An aspartate, lying on a strand beside aromatic and aliphatic side chains, marks the site that a nanobody is modelled to occupy on the endoribonuclease YbeY from Saganbacteria. None of these binders has been made or tested, and all structures and effects on binding are predictions.

Target sequence: MGMMKIFLNNKGQKNSQEEKIAGEEIKKEILKVLKTHKTEGELSITFGDGELLRKINKKYRKKNKTTDVLSFNLGDEKKIMGDIYISIPAAKKQAKEYNVSLKDELLRLAEHGTLHVLGYTHKEMGL

Starting nanobody: QVQLQESGGGLVQAGGSLRLSCAASGNTENDLYSGWYRQAPGKEREFVAAILGFILTEYADSVKGRFTISRDNAKNTVYLQMNSLKPEDTAVYYCASGNGKYWGQGTQVTVSS

The predicted pose of the binder on its target:
Amino acid sequence: MGMMKIFLNNKGQKNSQEEKIAGEEIKKEILKVLKTHKTEGELSITFGDGELLRKINKKYRKKNKTTDVLSFNLGDEKKIMGDIYISIPAAKKQAKEYNVSLKDELLRLAEHGTLHVLGYTHKEMGL
Amino acid sequence: QVQLQESGGGLVQAGGSLRLSCAASGNTENDLYSGWYRQAPGKEREFVAAILGFILTEYADSVKGRFTISRDNAKNTVYLQMNSLKPEDTAVYYCASGNGKYWGQGTQVTVSS
């Protein structure tokens, strides 16, 4: 059987120790979700700032505005492959609004992006 | 600790092509942010191309449409395909990863008229 790999990247944000620990916990939780669907694949999760999300949204979605999470399904019926981009500033704002920890909000966004990748694996990729 | 090794440089005629490779070794599994930079003699090092994750690529304006960055994670390798080369592309090309934390030793690209 193949392997599930999750890559964590940072662009435009400096990692605090708390954010680094949260990323590894998020990786563990996302692996649990992925194991129930396929035995092989790769997922990239990038934590960035609002400008990164705006650039991606403009380039690939034709929307010149920022957002909290973007996900791209690049896989097929046999293999998961996808990119997830999460705005740390948006997550911080939403954690305050929802009265939850930053970690819990980052996990919620990552799970949401993962579900979109899994759904887009069964559909045409919308790049 | 990540070590980066560039290869694929050399001498080529203008209009020709080269493909650079950047092989990564060590503790590489958490970083899909890689890039290529170049430095000509007497000039500052400049950005050429970057890839973040699987789809997000960025290029310097001077190389758009001629250069392509790509990734093969099974080989821990990032590539720079350089087409339609010009004498102005002559430089030492460096790969970087970890958002600039790790650098290779560079590979010379020389484009003759």

Numbering is sequential along each chain, with no antibody scheme. That aspartate is the target's Asp83, to which the binder's CDR2 backbone hydrogen-bonds, while CDR1 lies along target residues Phe7 to Lys11. Mutations are always in the binder, and each step is compared with the parent sequence, the best design so far.

## Step 1: positions 29 and 99

Binder Glu29 in CDR1 only grazes target Phe7, and Asn99 in CDR3 grazes target Asn10. What does E29F/N99G do?

Predicted affinity is essentially unchanged, and the parent sequence stays. Phe29 still only brushes Phe7, and Gly99 has no lasting contact. An aromatic ring probably offers little unless it can settle against a partner.

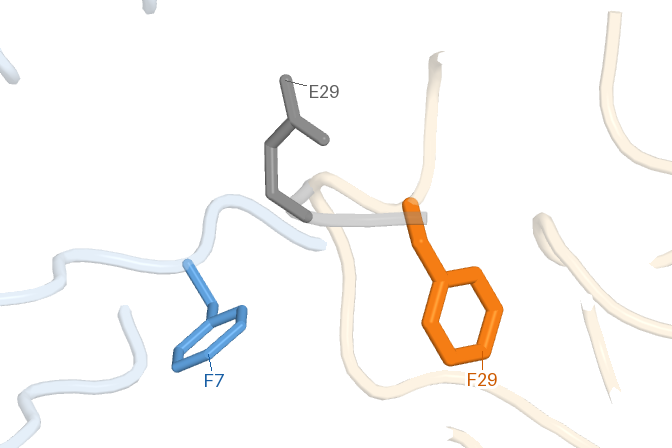
E29F beside target Phe7, with the old side chain gray, the new one orange and target residues blue. Each close-up shows one of several predicted models, with close polar atoms joined by dashes; some don't hold up in repeat predictions, and the text doesn't count them.

## Step 2: positions 29 and 32

Binder Leu32 in CDR1 rests on target Phe7 and bonds through its backbone to Asn9, while Glu29 skims Phe7. How does E29D/L32N fare?

It is predicted to bind better and becomes the parent sequence. Asn32 keeps the leucine's contacts and adds hydrogen bonds to target Asn9 and Ser44. Asp29 lightly touches target Ile6, Phe7 and Lys27, and binder Asn30 gains a backbone-to-backbone bond with target Leu8. An amide plausibly suits these polar strand residues, though the two mutations share the credit.

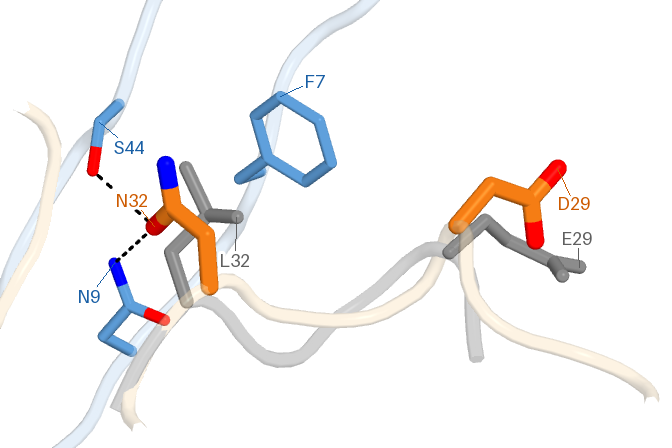
L32N and E29D with target Phe7, Asn9 and Ser44.

## Step 3: positions 33 and 53

Binder Tyr33 in CDR1 packs against and hydrogen-bonds to target Lys11. Gly53 in CDR2 barely meets target Asn9, Ser44 and Asp83. What follows from Y33Q/G53L?

Predicted affinity decreases sharply, so neither mutation is kept. No reliable pose emerges. Leucine may crowd the strands where glycine fits, or the tyrosine ring may be missed.

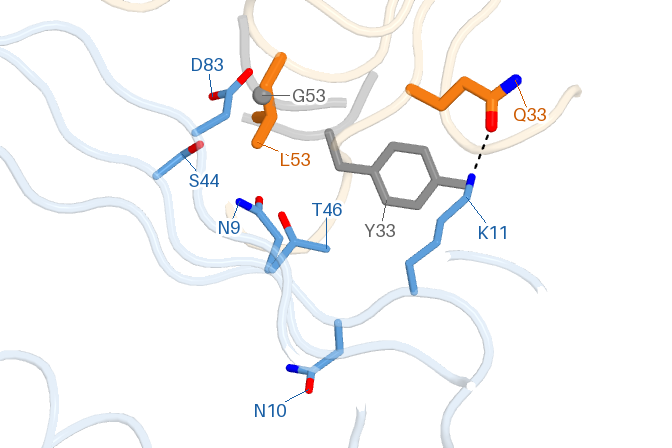
G53L and Y33Q with target Asn9, Asn10, Lys11, Ser44, Thr46 and Asp83.

## Step 4: positions 54 and 99

Binder Phe54 in CDR2 nestles among target Phe7, Glu42, Leu43, Ser44, Leu74, Met81, Gly82 and Asp83, while Asn99 skims Asn10. What is the effect of F54Y/N99H?

The variant is inferior by the score and is dropped. Tyr54 gains a hydrogen bond to Glu42 but stops packing on Phe7, Glu42, Leu43 and Gly82, and His99 holds no steady contact. Several neighboring contacts also go. The hydroxyl may shift the ring out of a snug seat, although His99 could contribute.

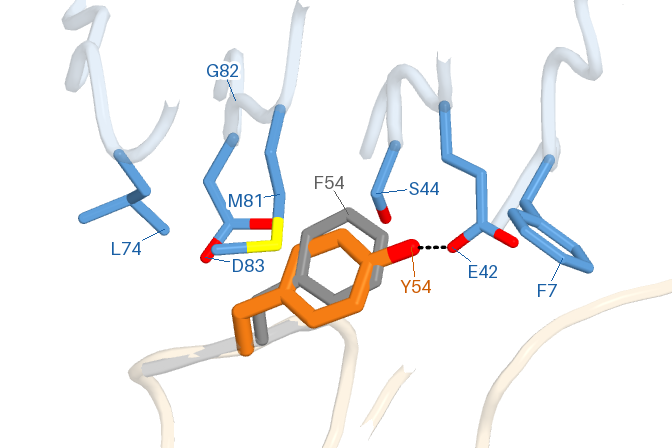
F54Y with target Phe7, Glu42, Ser44, Leu74, Met81, Gly82 and Asp83.

## Step 5: positions 28 and 99

Binder Thr28 in CDR1 and Asn99 make only glancing contact, with target Phe7 and Asn10 respectively. How does T28A/N99K compare?

It is predicted to bind worse, and the parent sequence stands. Ala28 has no stable contact, while Lys99 lies against Asn10 and bonds to its backbone. Packing is lost between binder Tyr33 and target Lys11, binder Leu52 and target Tyr85, and binder Phe54 and target Phe7. A gain at the rim apparently fails to cover those losses.

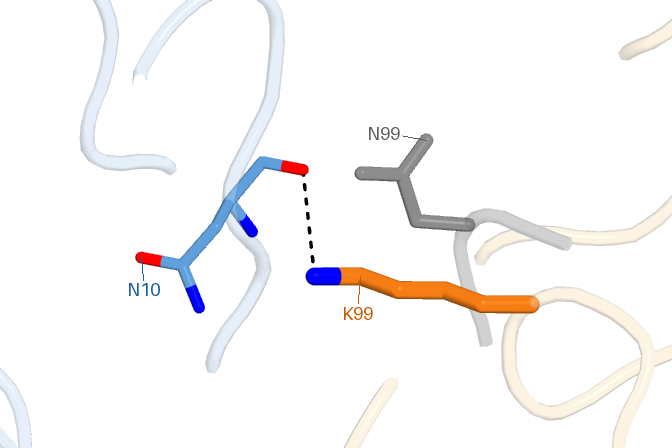
N99K beside target Asn10.

## Step 6: position 56

Binder Leu56 in CDR2 packs against target Ile56, on a helix, and Tyr85, on a strand. What happens with L56W?

Predicted affinity increases, and Trp56 is carried forward. It keeps both partners and reaches target Leu52, Lys55, Lys59 and Tyr60. The broad indole probably covers helix surface, including the nonpolar stems of the lysines, that leucine cannot span. This appears to outweigh the loss of hydrogen bonds from binder Tyr33 to target Lys11 and binder Thr57 to target Lys59. Tyr33 also gains contacts with target Asn9 and Asn10.

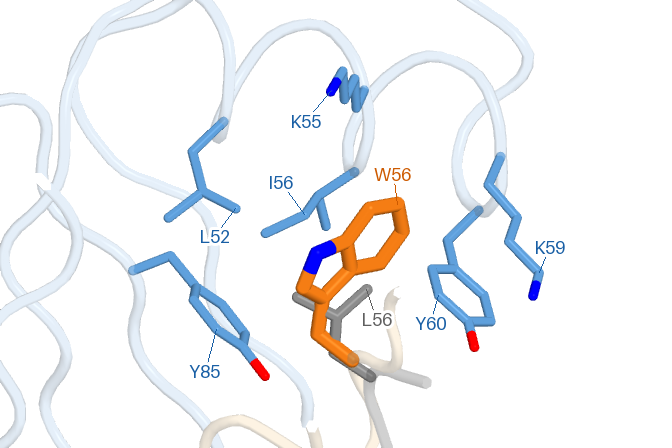
L56W with target Leu52, Lys55, Ile56, Lys59, Tyr60 and Tyr85.

## Step 7: positions 31 and 52

Binder Asp31 in CDR1 brushes target Phe7, Leu8 and Asn9. Binder Leu52 in CDR2 packs on target Asn9, Lys11, Thr46 and Leu52, with a backbone bond to Tyr85. Where does D31Y/L52R lead?

The variant is far inferior by the score and is set aside. It cannot be placed on the target with confidence. A long, positive arginine may fit badly beside Lys11, but losing Asp31 could matter as much.

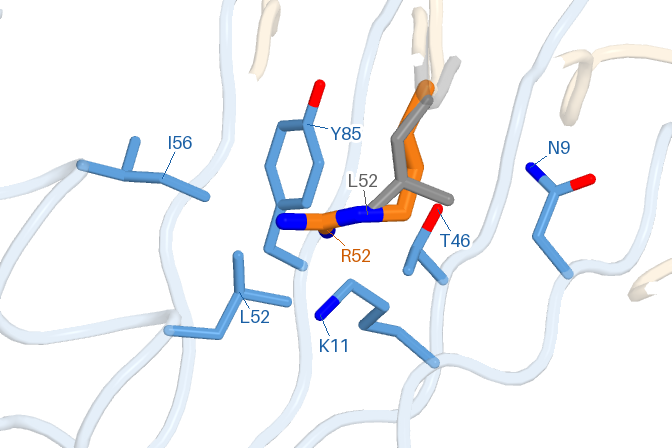
L52R, laid onto the parent's pose, with target Asn9, Lys11, Thr46, Leu52, Ile56 and Tyr85.

## Step 8: positions 52 and 100

Binder Leu52 again sits against target Asn9, Lys11, Thr46 and Leu52, while Gly100 in CDR3 has no steady partner. What does L52V/G100N bring?

The pair is predicted to bind better, and both mutations enter the parent sequence. Val52 gives up target Leu52 but retains the other contacts, including the backbone bond to Tyr85. Asn100 finds no lasting partner either. The contacts do not explain the gain, and neither mutation is tested alone.

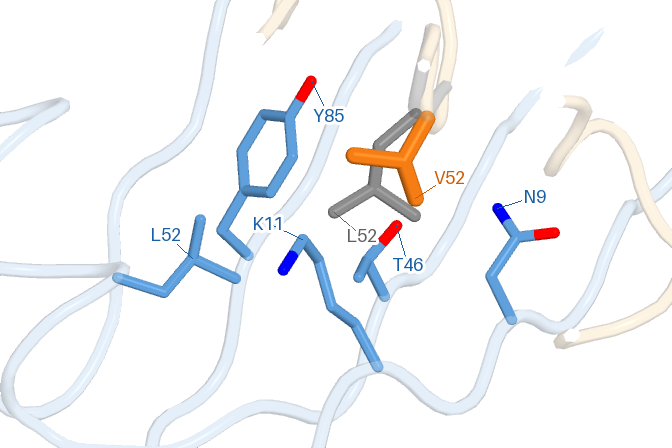
L52V with target Asn9, Lys11, Thr46, Leu52 and Tyr85.

## Step 9: position 31

Binder Asp31 has only faint contact with target Phe7, Leu8 and Asn9. What does D31V change?

Predicted affinity decreases steeply, and Asp31 stays. Val31 merely grazes Phe7. Binder Asn30 and Asn32 lose their backbone bonds to target Leu8 and Asn9, and Tyr33 leaves target Asn10, although binder Asn73 gains a bond to target Glu42. The aspartate probably helps shape CDR1 for pairing with the target strand, so a residue can matter while touching little.

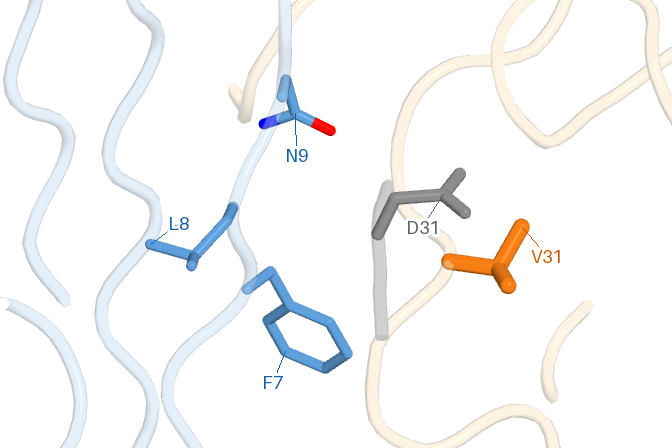
D31V with target Phe7, Leu8 and Asn9.

## Step 10: positions 29 and 53

In the current parent sequence, binder Asp29 forms a salt bridge with target Lys5, and Gly53 skims target Asn9, Ser44, Thr46, Asp83 and Tyr85. How does D29I/G53R perform?

It is predicted to bind much worse and is discarded. The modelling yields no dependable pose. Isoleucine cannot form the salt bridge, and arginine may be too bulky at position 53, even with Asp83 nearby as a possible partner.

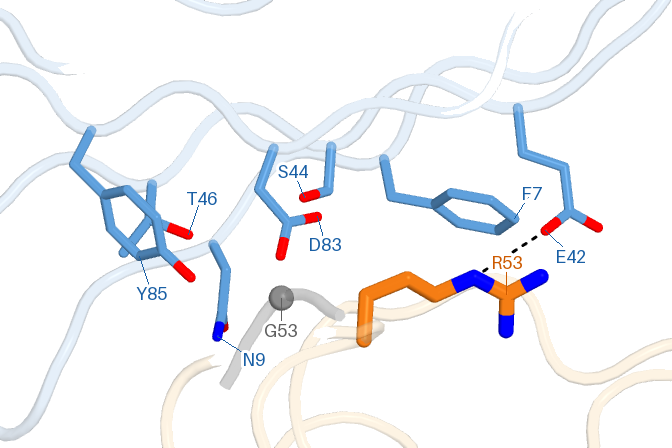
G53R with target Phe7, Asn9, Glu42, Ser44, Thr46, Asp83 and Tyr85.

## Step 11: positions 53 and 58

Binder Gly53 lies close over the same strands, and Glu58 in CDR2 makes a salt bridge with target Lys11. What comes of G53E/E58W?

By the score this variant is greatly inferior, leaving the parent sequence in place. Its position on the target is uncertain. Glutamate would bring bulk and a like charge near target Asp83, while tryptophan removes the charge that pairs with Lys11. Either could be responsible.

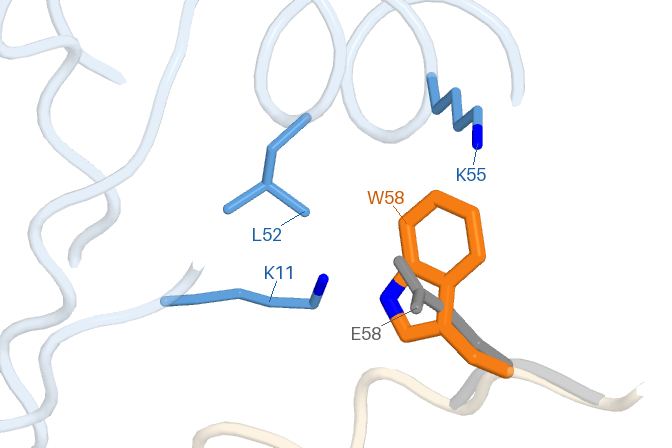
E58W, laid onto the parent's pose, with target Lys11, Leu52 and Lys55.

## Step 12: positions 29 and 31

Binder Asp29 pairs with target Lys5, and Asp31 lightly touches target Phe7, Leu8 and Asn9. What is the result of D29G/D31K?

A large decrease in predicted affinity rules the pair out. Lys31 bonds to the backbone of Leu8, but Gly29 only brushes Phe7 and the salt bridge is gone. Binder Tyr33 and Asn99 both lose contacts with target Asn10. Removing two acids and adding a base may suit this lysine-flanked strand poorly, or may disturb the loop's shape.

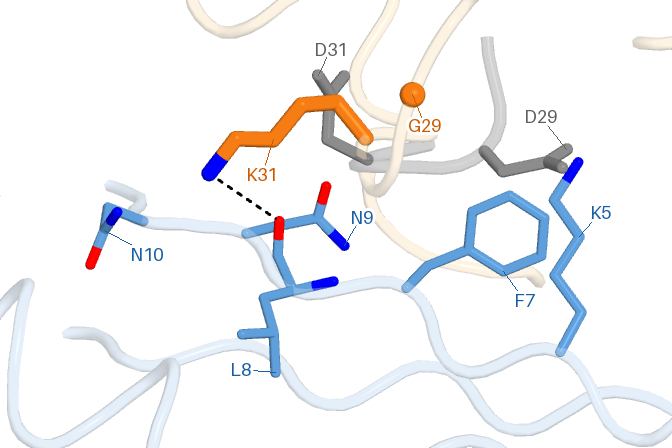
D31K and D29G with target Lys5, Phe7, Leu8, Asn9 and Asn10.

## Step 13: positions 53 and 55

Binder Ile55 in CDR2 packs on target Tyr60, Phe72, Leu74, Asp83 and Tyr85, while Gly53 barely touches the nearby strands. How does G53S/I55V turn out?

It is predicted to bind worse and is not retained. Ser53 hydrogen-bonds to target Ser44 and Asp83 and rests on Tyr85. Val55 keeps the backbone bond to Asp83 but loses the isoleucine's packing, and binder Val52 loses its bond to Tyr85. Valine may be too short for this largely hydrophobic pocket, or even serine may nudge the loop outward.

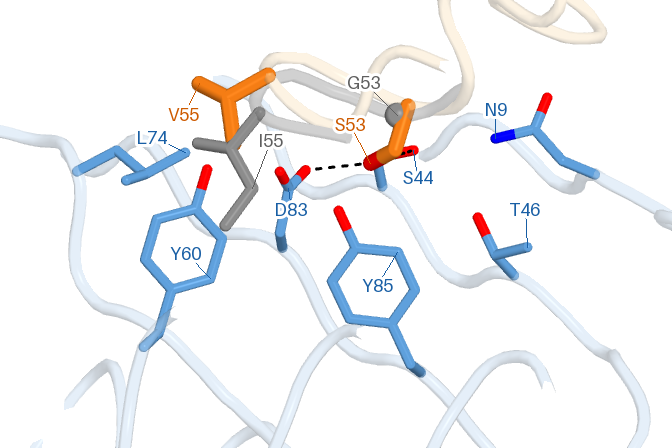
I55V and G53S with target Asn9, Ser44, Thr46, Tyr60, Leu74, Asp83 and Tyr85.

## Step 14: position 30

Binder Asn30 in CDR1 bonds backbone to backbone with target Leu8. What does N30M do?

Predicted affinity decreases, so Asn30 remains. Met30 loses that bond and only skims target Phe7. Binder Asp29 loses its salt bridge to target Lys5, and Asn32 its side-chain bonds to target Asn9 and Ser44. Even a backbone contact can depend on the side chain, probably through the loop conformation it favors.

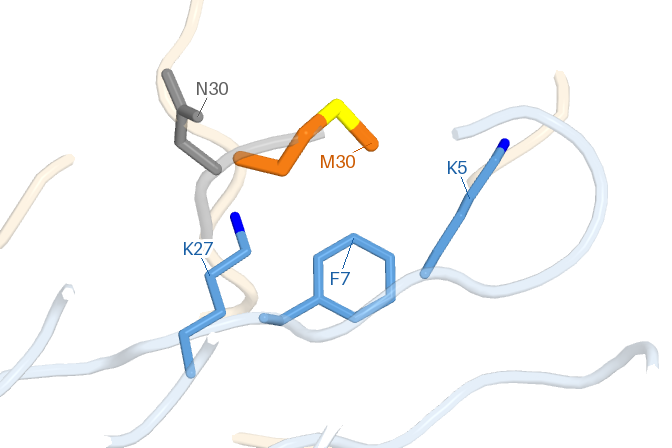
N30M with target Lys5, Phe7 and Lys27.

## Step 15: position 56

Binder Trp56 spans target Leu52, Lys55, Ile56, Lys59, Tyr60 and Tyr85. What happens with W56L in this background?

The variant is inferior by the score, and tryptophan is kept. Leu56 reaches only Ile56 and Tyr85. Binder Val52 also loses its bond to Tyr85, and Phe54 its packing on target Leu43. This mirrors step 6 and supports the value of covering the helix broadly.

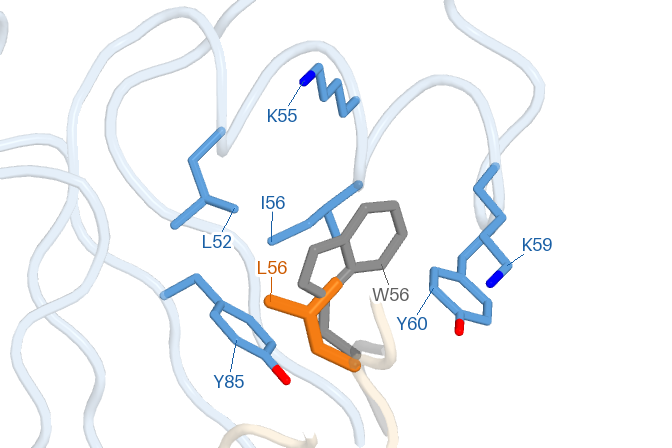
W56L with target Leu52, Lys55, Ile56, Lys59, Tyr60 and Tyr85.

## Step 16: positions 30 and 32

Binder Asn30 pairs with the backbone of target Leu8, while Asn32 rests on target Phe7 and hydrogen-bonds to Asn9 and Ser44. How does N30D/N32L fare?

It is predicted to bind far worse, and the parent sequence holds. Asp30 keeps the backbone bond and adds a salt bridge to target Lys27, but binder Asp29 loses its bridge to target Lys5. Leu32 retains the Phe7 packing and the backbone bond to Asn9, yet cannot make the amide's hydrogen bonds. Their loss is a plausible cause, consistent with step 2, though Asp30 may share the blame.

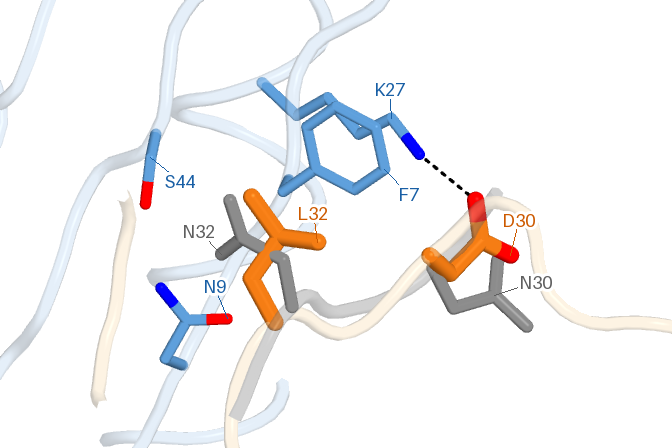
N32L and N30D with target Phe7, Asn9, Lys27 and Ser44.

## What the predictions favor

The best design carries E29D/L32N/L52V/L56W/G100N. It is predicted to bind far better than the starting nanobody, with a confidently modelled interface.

Final sequence: QVQLQESGGGLVQAGGSLRLSCAASGNTDNDNYSGWYRQAPGKEREFVAAIVGFIWTEYADSVKGRFTISRDNAKNTVYLQMNSLKPEDTAVYYCASGNNKYWGQGTQVTVSS

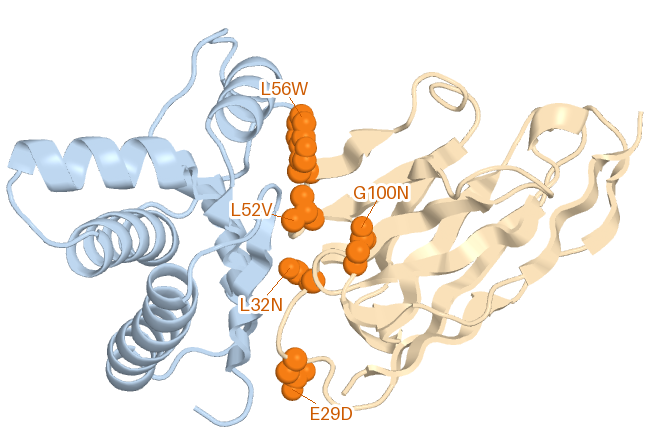
The whole final complex, with the target pale blue, the binder pale orange and side chains that differ from the start as orange spheres.

In CDR2, the predictions favor hydrophobic side chains matched to their spaces: Phe54 among the target's strands, Ile55 against target Tyr60, Phe72 and Leu74, and a compact Val52 by target Thr46. The backbone of this stretch bonds to target Asp83 and Tyr85. The best-isolated gain is the large aromatic Trp56 across the target helix. Glycine is the safest choice at binder position 53, although every replacement comes with a second mutation.

In CDR1, they favor small polar residues along the target strand: Asn30 at target Leu8, Asp31 apparently supporting the loop, and Asn32 bonding to target Asn9 and Ser44. Binder Tyr33 covers target Asn9 to Lys11, and the acids Asp29 and Glu58 pair with target Lys5 and Lys11. CDR3 adds only a bond from Asn99 to the backbone of target Asn10.

The predictions argue against bulk at position 53, hydrophobic replacements at positions 30 to 32, removing the lysine-pairing acids, and gaining a single polar contact at the cost of packing nearby.